# Side-chain replacements in a minibinder against UPF0102 protein KKC69_03810

A phenylalanine on a strand of the bacterial UPF0102 protein KKC69_03810 is the most distinctive residue of the site examined here, where a 74-residue minibinder surrounds it with side chains. All structures and binding outcomes below are computed, not measured.

Target sequence: MNGTTDPPQVLGSRGERIATAFLRRKGYQILETGFRFGRGEIDIIARDGEYLVFVEVKTRSDLHYGGAEEAVDKEKRCQIRKVALGYLYRLHGALPFCRFDVVAVSSDSRSNRYNVRHFPNAFE

Starting binder: MSKAERKVKRILKELRRLAKKASGEERKDYLKAIKELKELYKRAKKKKPNMFFAVKLMSGKIYVVDYHPKRRRR

Structure prediction before any mutation:
């Protein structure tokens, strides 16, 4: 029972939903999706025990040319880091340990299955 | 000295300087941040994964330490 969210043809949104479900099944608490600060965005913010985890979701288009699945270029890392600090700025109380993860989502056009890989501490 | 240790020492020096000039709630805030930073760094050294940690002042100023016990390969 879904269909109350973005249309299926919005690939980024679908990838984010799949990554969210994957992380929740791993026992993460999902805190935010699509958090924006300034000109940047973090796809998922989650809690994993004592860690606040900032997650970049990568999809087929991000994955199909040559690079490591967990790679995030320097400019993107800087942008994500600024957004993360924006999130921390709004928190109350003691701040938890923080890390950046990548979740790579791809699909097989010959099946209804998705391939999800999770790279903890993927970048700094 | 590691990058993280150097950064922690630099932040502690600044916070101690500010605490000496401050009084009341502002001074208590700096002293709390010093204690928190020391505890965070001690805990970070016992863990192995890369992470960052931070302390935030009442003013909204935030100090960030990147902790990478392993060599980085990006």
């Amino acid at each position: 029972m879904n269909g109350t969210t973005d249309p299926p043809q919005v690939l980024g949104s679908r990838g984010e939903r799949i990554a969210t479900a994957f992380l929740r099944r791993k026992g993460y608490q999902i805190l935010e999706t699509g958090f924006r600060f300034g000109r940047g965005e973090i796809d998922i913010i989650a809690r994993d025990g004592e860690y606040l985890v900032f997650v970049e979701v990568k999809t087929r288009s991000d994955l199909h040319y040559g690079g490591a699945e967990e790679a995030v270029d320097k400019e993107k890392r800087c942008q994500i880091r600024k957004v993360a600090l924006g999130y921390l700025y709004r928190l109350h109380g003691a701040l938890p340990f923080c890390r950046f993860d990548v979740v790579a989502v791809s699909s097989d056009s010959r099946s209804n299955r998705y391939n999800v890989r999770h790279f903890p501490n993927a970048f700094e | 000295m590691s990058k993280a240790e150097r950064k922690v020492k630099r932040i502690l020096k600044e916070l101690r300087r500010l605490a000496k000039k401050a009084s009341g709630e502002e001074r208590k805030d700096y002293l709390k941040a010093i204690k928190e930073l020391k505890e965070l760094y001690k805990r970070a050294k016992k863990k192995k994964p890369n992470m960052f940690f931070a302390v935030k002042l009442m003013s909204g100023k935030i100090y960030v330490v990147d902790y990478h016990p392993k060599r980085r390969r990006r």

This residue, target Phe97, meets binder Leu40, Arg43 and Ala44 from helix 2, Lys47 from the following loop, and Met51 and Phe53 from strand 1. Binder Phe52 pairs its backbone with target Cys98, while binder Arg43 and Asp66 form salt bridges with target Glu50 and Arg81, respectively. Each variant alters the current lead, initially the starting binder, and is compared with it.

## p.Lys47Leu, p.Met51Phe, p.Ile62Phe and p.His68Asn

With these four replacements, modelled binding rises. On strand 2, binder Phe62 extends the isoleucine's contact with target Leu88 to Leu85, Tyr89 and Leu95. Binder Leu47 keeps its contact with target Phe97, and Phe51 with target Tyr51 and Phe97. In a binder loop, Asn68 hydrogen-bonds to target Glu124, which the histidine only touched. Binder Asn50 loses its own bond to that glutamate, and Lys56 its bond to the target Leu88 backbone.

Wider hydrophobic coverage may explain the gain, although no replacement is isolated. This variant becomes the current lead.

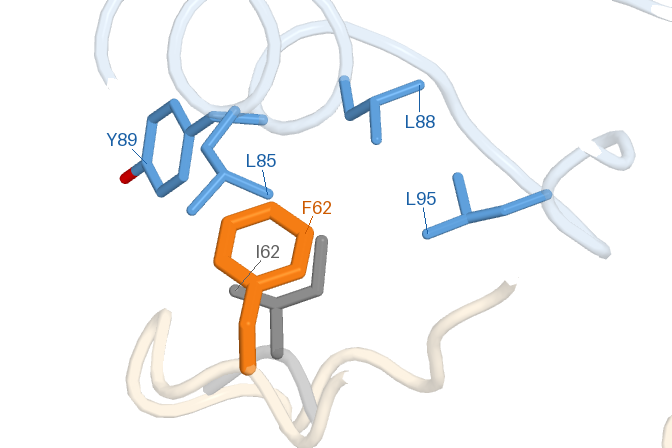
Binder p.Ile62Phe, with the old side chain gray, the new one orange, and target Leu85, Leu88, Tyr89 and Leu95 blue. The close-ups each come from a single predicted structure, whose polar contacts are dashed; some don't hold up in repeat predictions, and the text doesn't count them.

## p.Leu47Phe and p.Lys56Ile

This variant is predicted to be strongly affinity-lowering, and its placement on the target is uncertain. In the lead, binder Lys56 on strand 1 hydrogen-bonds to the backbone of target Tyr89 and Leu91, which an isoleucine side chain cannot do. Phenylalanine at binder position 47 may also crowd target Phe97. Neither replacement is kept.

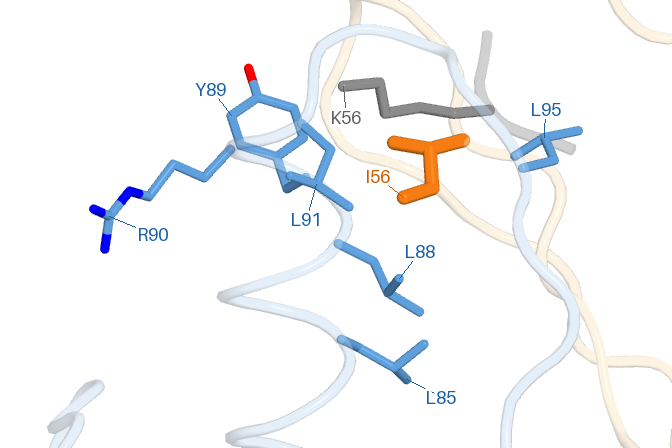
Binder p.Lys56Ile near target Leu88, Tyr89, Arg90 and Leu91.

## p.Lys32Glu, p.Pro49Arg, p.Asn50Ser and p.Phe62Ile

Predicted binding after these replacements is far worse than that of the current lead. Binder Ile62 retains target Leu88 and Tyr89 but loses Leu85 and Leu95. At the start of strand 1, Ser50 only grazes target Asn121, against which the asparagine rested. Binder position 49 trades a marginal contact with target Asn121 for one with Tyr51, and position 32 has no lasting contact in either form. The thinner interface may contribute to the drop, and the lead stands.

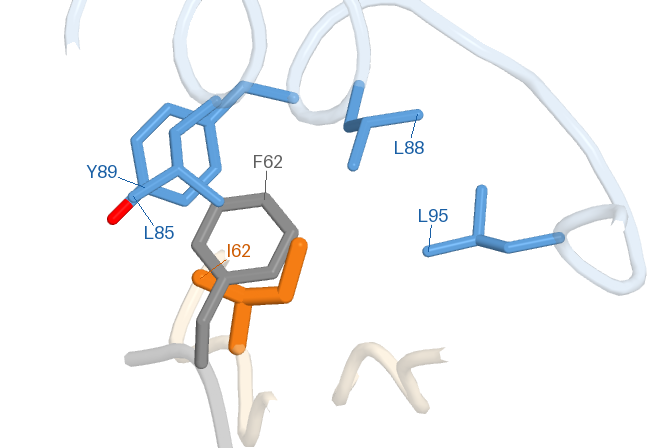
Binder p.Phe62Ile beside target Leu85, Leu88, Tyr89 and Leu95.

## p.Arg43Met and p.Phe52His

Per the model, this pair probably lowers affinity sharply, and no reliable binding geometry emerges. Methionine cannot reproduce the salt bridge from binder Arg43 to target Glu50. Histidine is smaller and more polar than binder Phe52, so it may suit the hydrophobic surface of target Leu88, Cys98 and Phe100 poorly. Both are discarded.

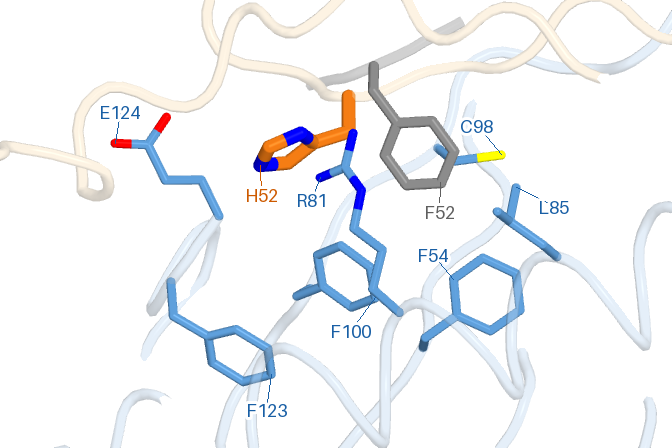
Binder p.Phe52His, laid onto the earlier design's pose, near target Phe54, Leu85, Cys98 and Phe100.

## p.Leu40Lys and p.Ala54Gly

With this pair, binding rises, per the model. Binder Lys40 preserves the leucine's contact with target Phe97 and adds a hydrogen bond to the Leu95 backbone. Lysine plausibly suits this spot because its hydrocarbon stem can lie against a ring while its amine reaches a carbonyl. Binder position 54, on strand 1, only brushes target Leu95 before and after.

Elsewhere, binder Lys48 gains contact with target Asn121, and Pro49 and Asn50 form backbone hydrogen bonds to it, while binder Ala44 loses its firm contact with Phe97. The credit cannot be divided, and both replacements enter the current lead.

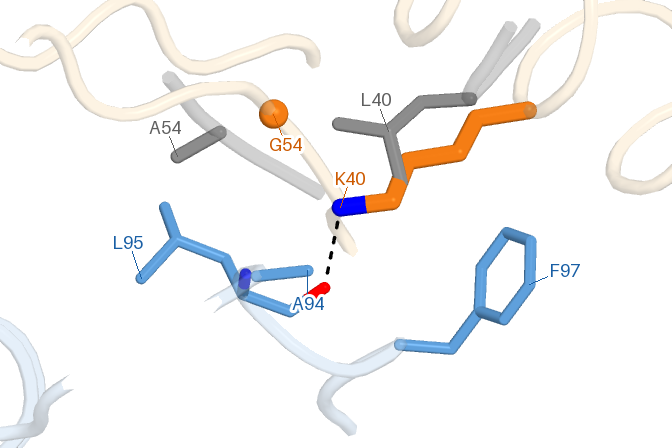
Binder p.Leu40Lys and p.Ala54Gly with target Ala94, Leu95 and Phe97.

## p.Phe53Glu and p.Phe62Leu

The model marks this variant as strongly affinity-lowering and cannot place it with confidence. Glutamate puts a charge where binder Phe53 lay against target Phe97, a likely penalty beside a nonpolar ring. The effect of Leu62, replacing a contact with target Leu88, Tyr89 and Leu95, cannot be separated. The lead is unchanged.

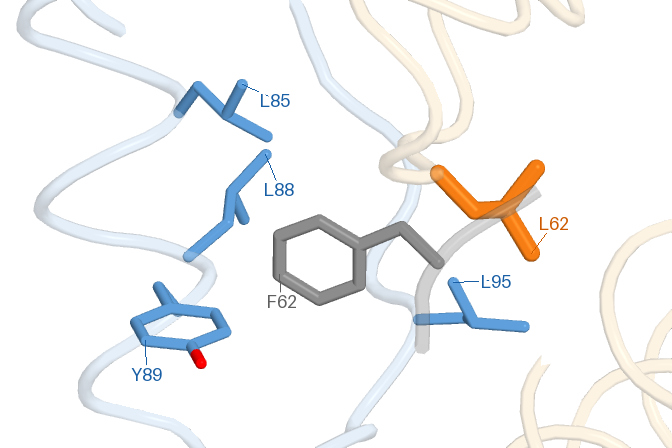
Binder p.Phe62Leu near target Leu85, Leu88, Tyr89 and Leu95.

## p.Asn50Glu and p.Phe51Lys

Computed binding falls far below that of the current lead, with no dependable pose. Binder Phe51 had spanned target Tyr51, Phe97 and Arg99, and a lysine there may be repelled by the arginine. Glutamate at binder position 50 could also disturb the backbone bond to target Asn121. The pair is dropped.

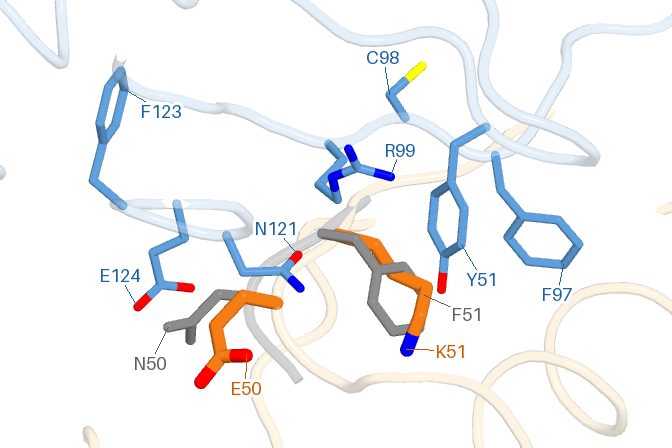
Binder p.Phe51Lys and p.Asn50Glu with target Tyr51, Phe97, Arg99 and Asn121.

## p.Asn50Ser, p.Gly54Ala, p.Phe62Ile and p.Asn68His

These replacements probably reduce affinity greatly, according to the model. Binder Ser50 still touches target Asn121 but lacks the backbone bond, and Lys48 loses that contact. Binder His68 touches target Glu124 without hydrogen-bonding, Ile62 gives up target Leu95, and Ala54 remains marginal. Binder Lys56 regains its bond to the target Leu88 backbone, apparently too little compensation. The lead stays.

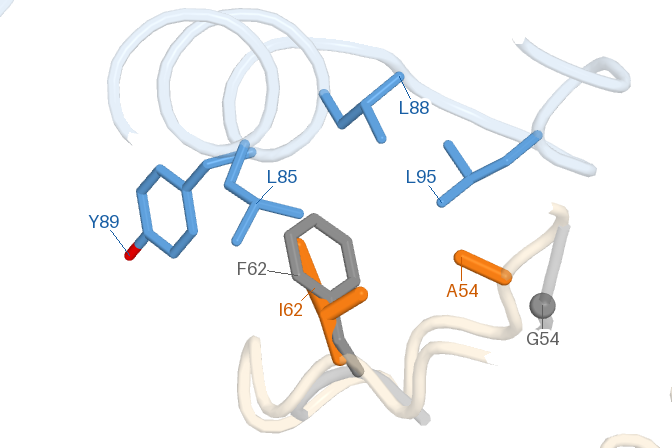
Binder p.Phe62Ile and p.Gly54Ala beside target Leu85, Leu88, Tyr89 and Leu95.

## p.Arg43Gln, p.Lys48Asn, p.Phe51Lys and p.Phe52Arg

Modelled binding drops steeply with this set, and the bound arrangement is unresolved. Positive charges replace the strand 1 rings that covered target Tyr51, Phe97, Leu88 and Phe100, probably an unfavorable exchange. Binder Gln43 also lacks the charge for a salt bridge with target Glu50, and Asn48 shortens a side chain that reached target Asn121. None is retained.

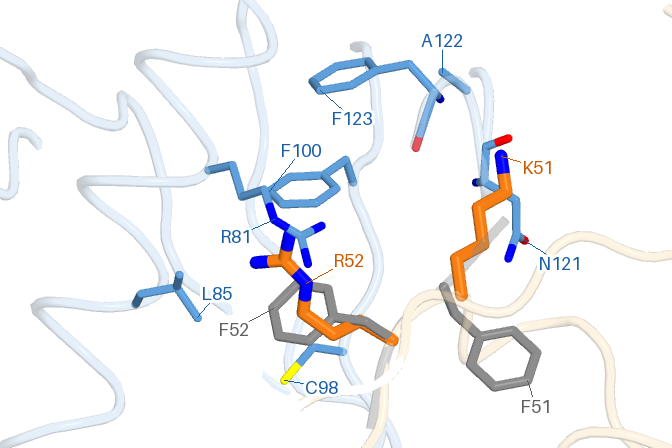
Binder p.Phe52Arg and p.Phe51Lys, laid onto the earlier design's pose, near target Arg81, Cys98, Phe100 and Asn121.

## p.Arg43Leu, p.Phe52Arg, p.Phe53Leu and p.Phe62Leu

This variant is scored as strongly affinity-lowering by the model, again without a trustworthy pose. It removes the binder's charged partner for target Glu50, along with rings that met target Phe100, Phe97 and Tyr89. The leucines remain hydrophobic, so the charge changes at binder positions 43 and 52 are plausible, though unproven, causes. The lead carries on.

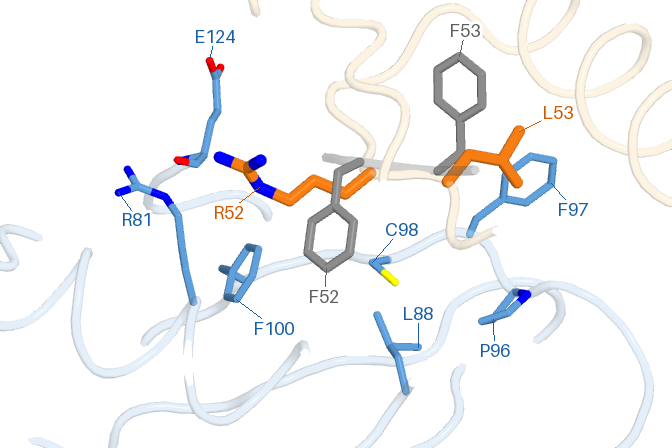
Binder p.Phe52Arg and p.Phe53Leu with target Leu88, Phe97, Cys98 and Phe100.

## p.Gly60Ala and p.Asn68Gln

Expected binding is much worse than that of the current lead, and the docking is uncertain. Binder Gly60, on strand 2, has only a faint contact with target Tyr89, but may permit a backbone shape that alanine resists. The longer Gln68 may misalign the hydrogen bond to target Glu124. The contacts alone do not explain so large a loss, and neither replacement is kept.

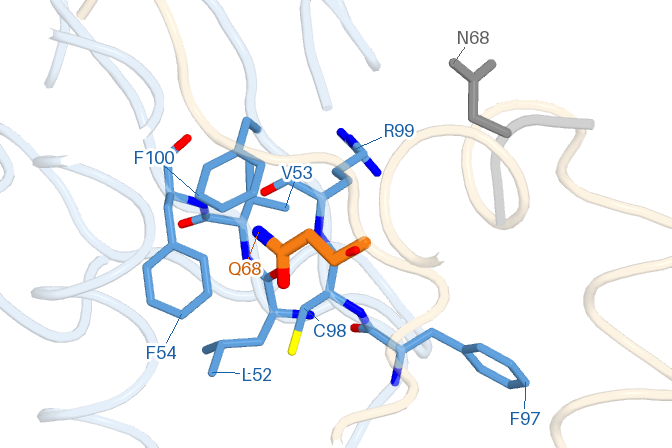
Binder p.Asn68Gln, laid onto the earlier design's pose, with target Phe54, Phe97, Arg99 and Phe100.

## p.Phe51Ile and p.Gly54Leu

Per the model, this pair probably leaves affinity about unchanged. Binder Ile51 keeps target Tyr51 but loses Phe97 and Arg99, while Leu54 fills space against target Leu88 and Leu95 that glycine left open. Binder Leu47 gains target Tyr51, and Phe62 loses target Leu95. Hydrophobic gains and losses appear to cancel, and the lead is not displaced.

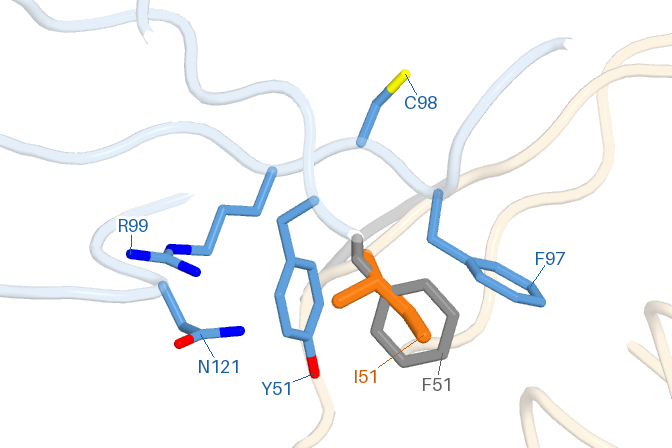
Binder p.Phe51Ile near target Tyr51, Phe97 and Arg99.

## p.Ala44Leu, p.Asn50Ser, p.Phe62Ile and p.Asn68His

With these replacements, predicted binding plunges and no pose is well supported. Leucine adds bulk on helix 2, where binder Ala44 skimmed target Phe97, and may not fit. The other replacements alter the binder's contacts with target Asn121, Leu95 and Glu124, and already appeared together in a poorly rated variant. The set is discarded.

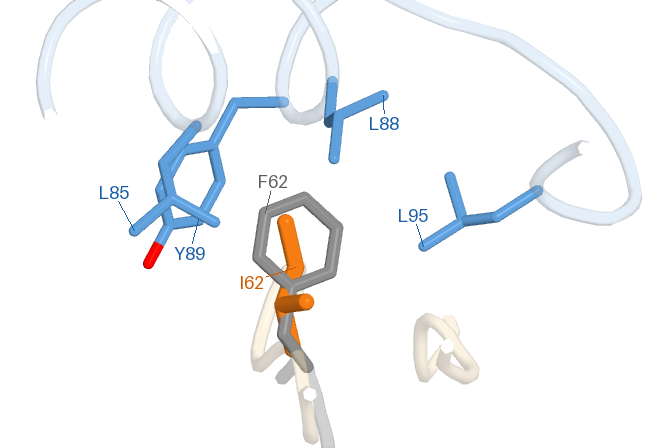
Binder p.Phe62Ile with target Leu85, Leu88, Tyr89 and Leu95.

## p.Phe62Ile and p.Val64Ile

This variant is predicted to be affinity-enhancing. Binder Ile62 keeps target Leu88 and Tyr89 while losing Leu95. Further along strand 2, Ile64 settles against target Leu85, which the shorter valine hardly reached. Both isoleucines suit a strand, and together they may fit the target helix more evenly.

Ile62 is therefore not harmful in every setting. The earlier variants that introduced it all kept Val64 and also carried p.Asn50Ser, and either could matter. This pair becomes the current lead.

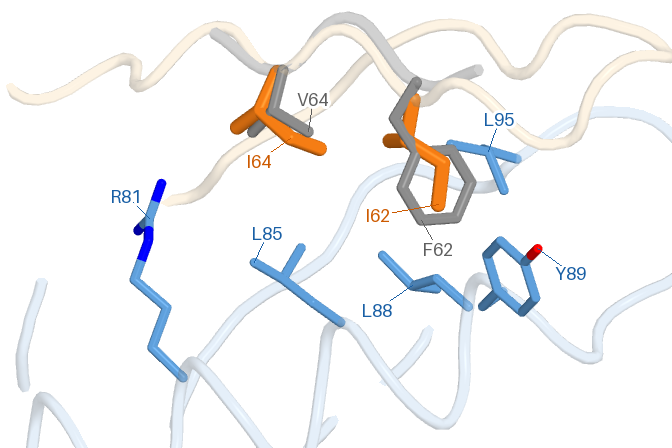
Binder p.Phe62Ile and p.Val64Ile beside target Arg81, Leu85, Leu88, Tyr89 and Leu95.

## p.Glu36Asp and p.Phe53Glu

Modelled binding is far weaker than that of the current lead, and the complex is poorly defined. Binder Glu36, on helix 2, only skirts target Ala94 and Leu95, whereas Phe53 lies directly against target Phe97. Both variants containing Glu53 fare badly, making that charge the likelier cause. Neither replacement is adopted.

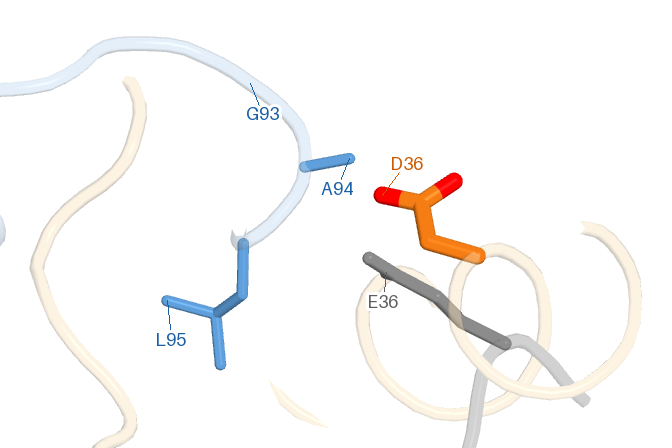
Binder p.Glu36Asp near target Gly93, Ala94 and Leu95.

## p.Leu47Arg and p.Asp66Leu

The model suggests that this pair lowers affinity greatly, and it finds no convincing pose. Leucine on strand 2 cannot replace the salt bridge from binder Asp66 to target Arg81. Arginine puts a charge beside target Phe97, although the starting binder accommodated lysine there, so the missing bridge may matter more. The lead stands.

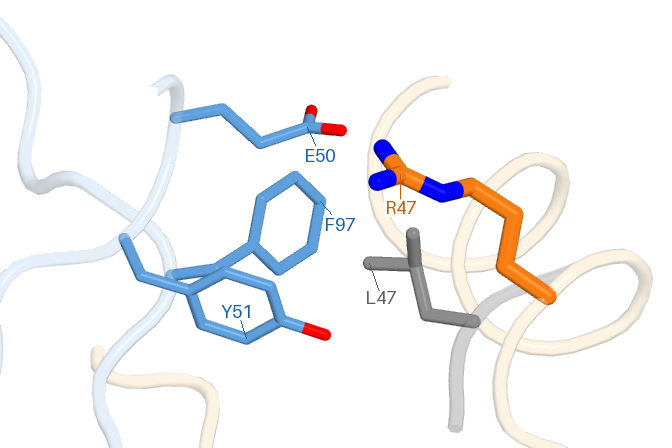
Binder p.Leu47Arg, laid onto the earlier design's pose, near target Glu50, Tyr51 and Phe97.

## p.Phe52Tyr and p.Asp66Trp

With this pair, computed binding drops sharply and the placement is doubtful. Binder Tyr52 brings a hydroxyl toward the nonpolar surface of target Leu88, Cys98 and Phe100, while bulky Trp66 removes the charge that paired with target Arg81. Either could be responsible, and both are discarded.

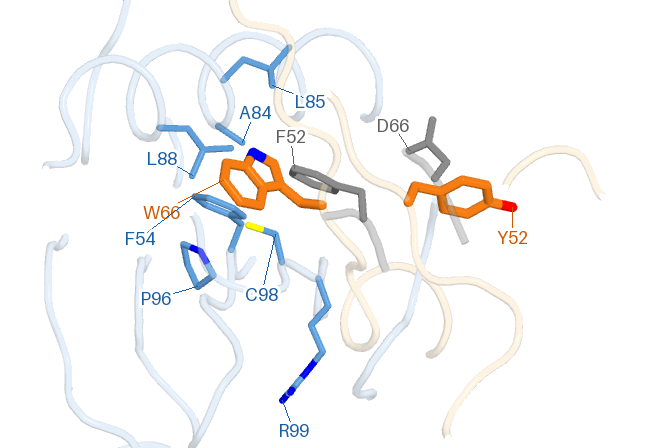
Binder p.Phe52Tyr and p.Asp66Trp, laid onto the earlier design's pose, with target Phe54, Leu85, Leu88 and Cys98.

## The resulting design and its site

The best design overall carries p.Leu40Lys, p.Lys47Leu, p.Met51Phe, p.Ala54Gly, p.Val64Ile and p.His68Asn, with position 62 back at isoleucine. Its predicted binding is far better than that of the starting binder, and its interface is modelled with confidence.

Final binder: MSKAERKVKRILKELRRLAKKASGEERKDYLKAIKELKEKYKRAKKLKPNFFFGVKLMSGKIYIVDYNPKRRRR

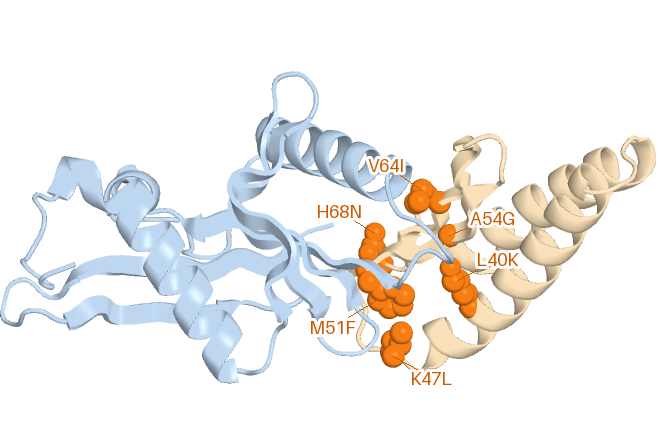
The whole final complex, with the target pale blue, the binder pale orange and side chains that differ from the start as orange spheres.

The predictions favor a hydrophobic center with polar anchors around it. Target Phe97 and Tyr51 are best covered by nonpolar side chains, here binder Leu47, Phe51 and Phe53, aided by the stems of Lys40 and Arg43. Binder Phe52 pairs with the target Cys98 backbone and sets its ring against Leu88 and Phe100. Isoleucines at binder positions 62 and 64 suit the target helix bearing Leu85, Leu88 and Tyr89.

At the rim, the predictions favor binder Arg43 opposite target Glu50, Asp66 opposite target Arg81, and Asn68 opposite target Glu124. Binder Lys40 and Lys56 donate hydrogen bonds to the target backbone, while Pro49 and Asn50 engage target Asn121 through their own backbone. Although every replacement was assessed alongside others, the pattern argues against charged or more polar side chains at binder positions 51 to 53, and against removing either salt bridge or the polar contacts at positions 50, 56 and 68.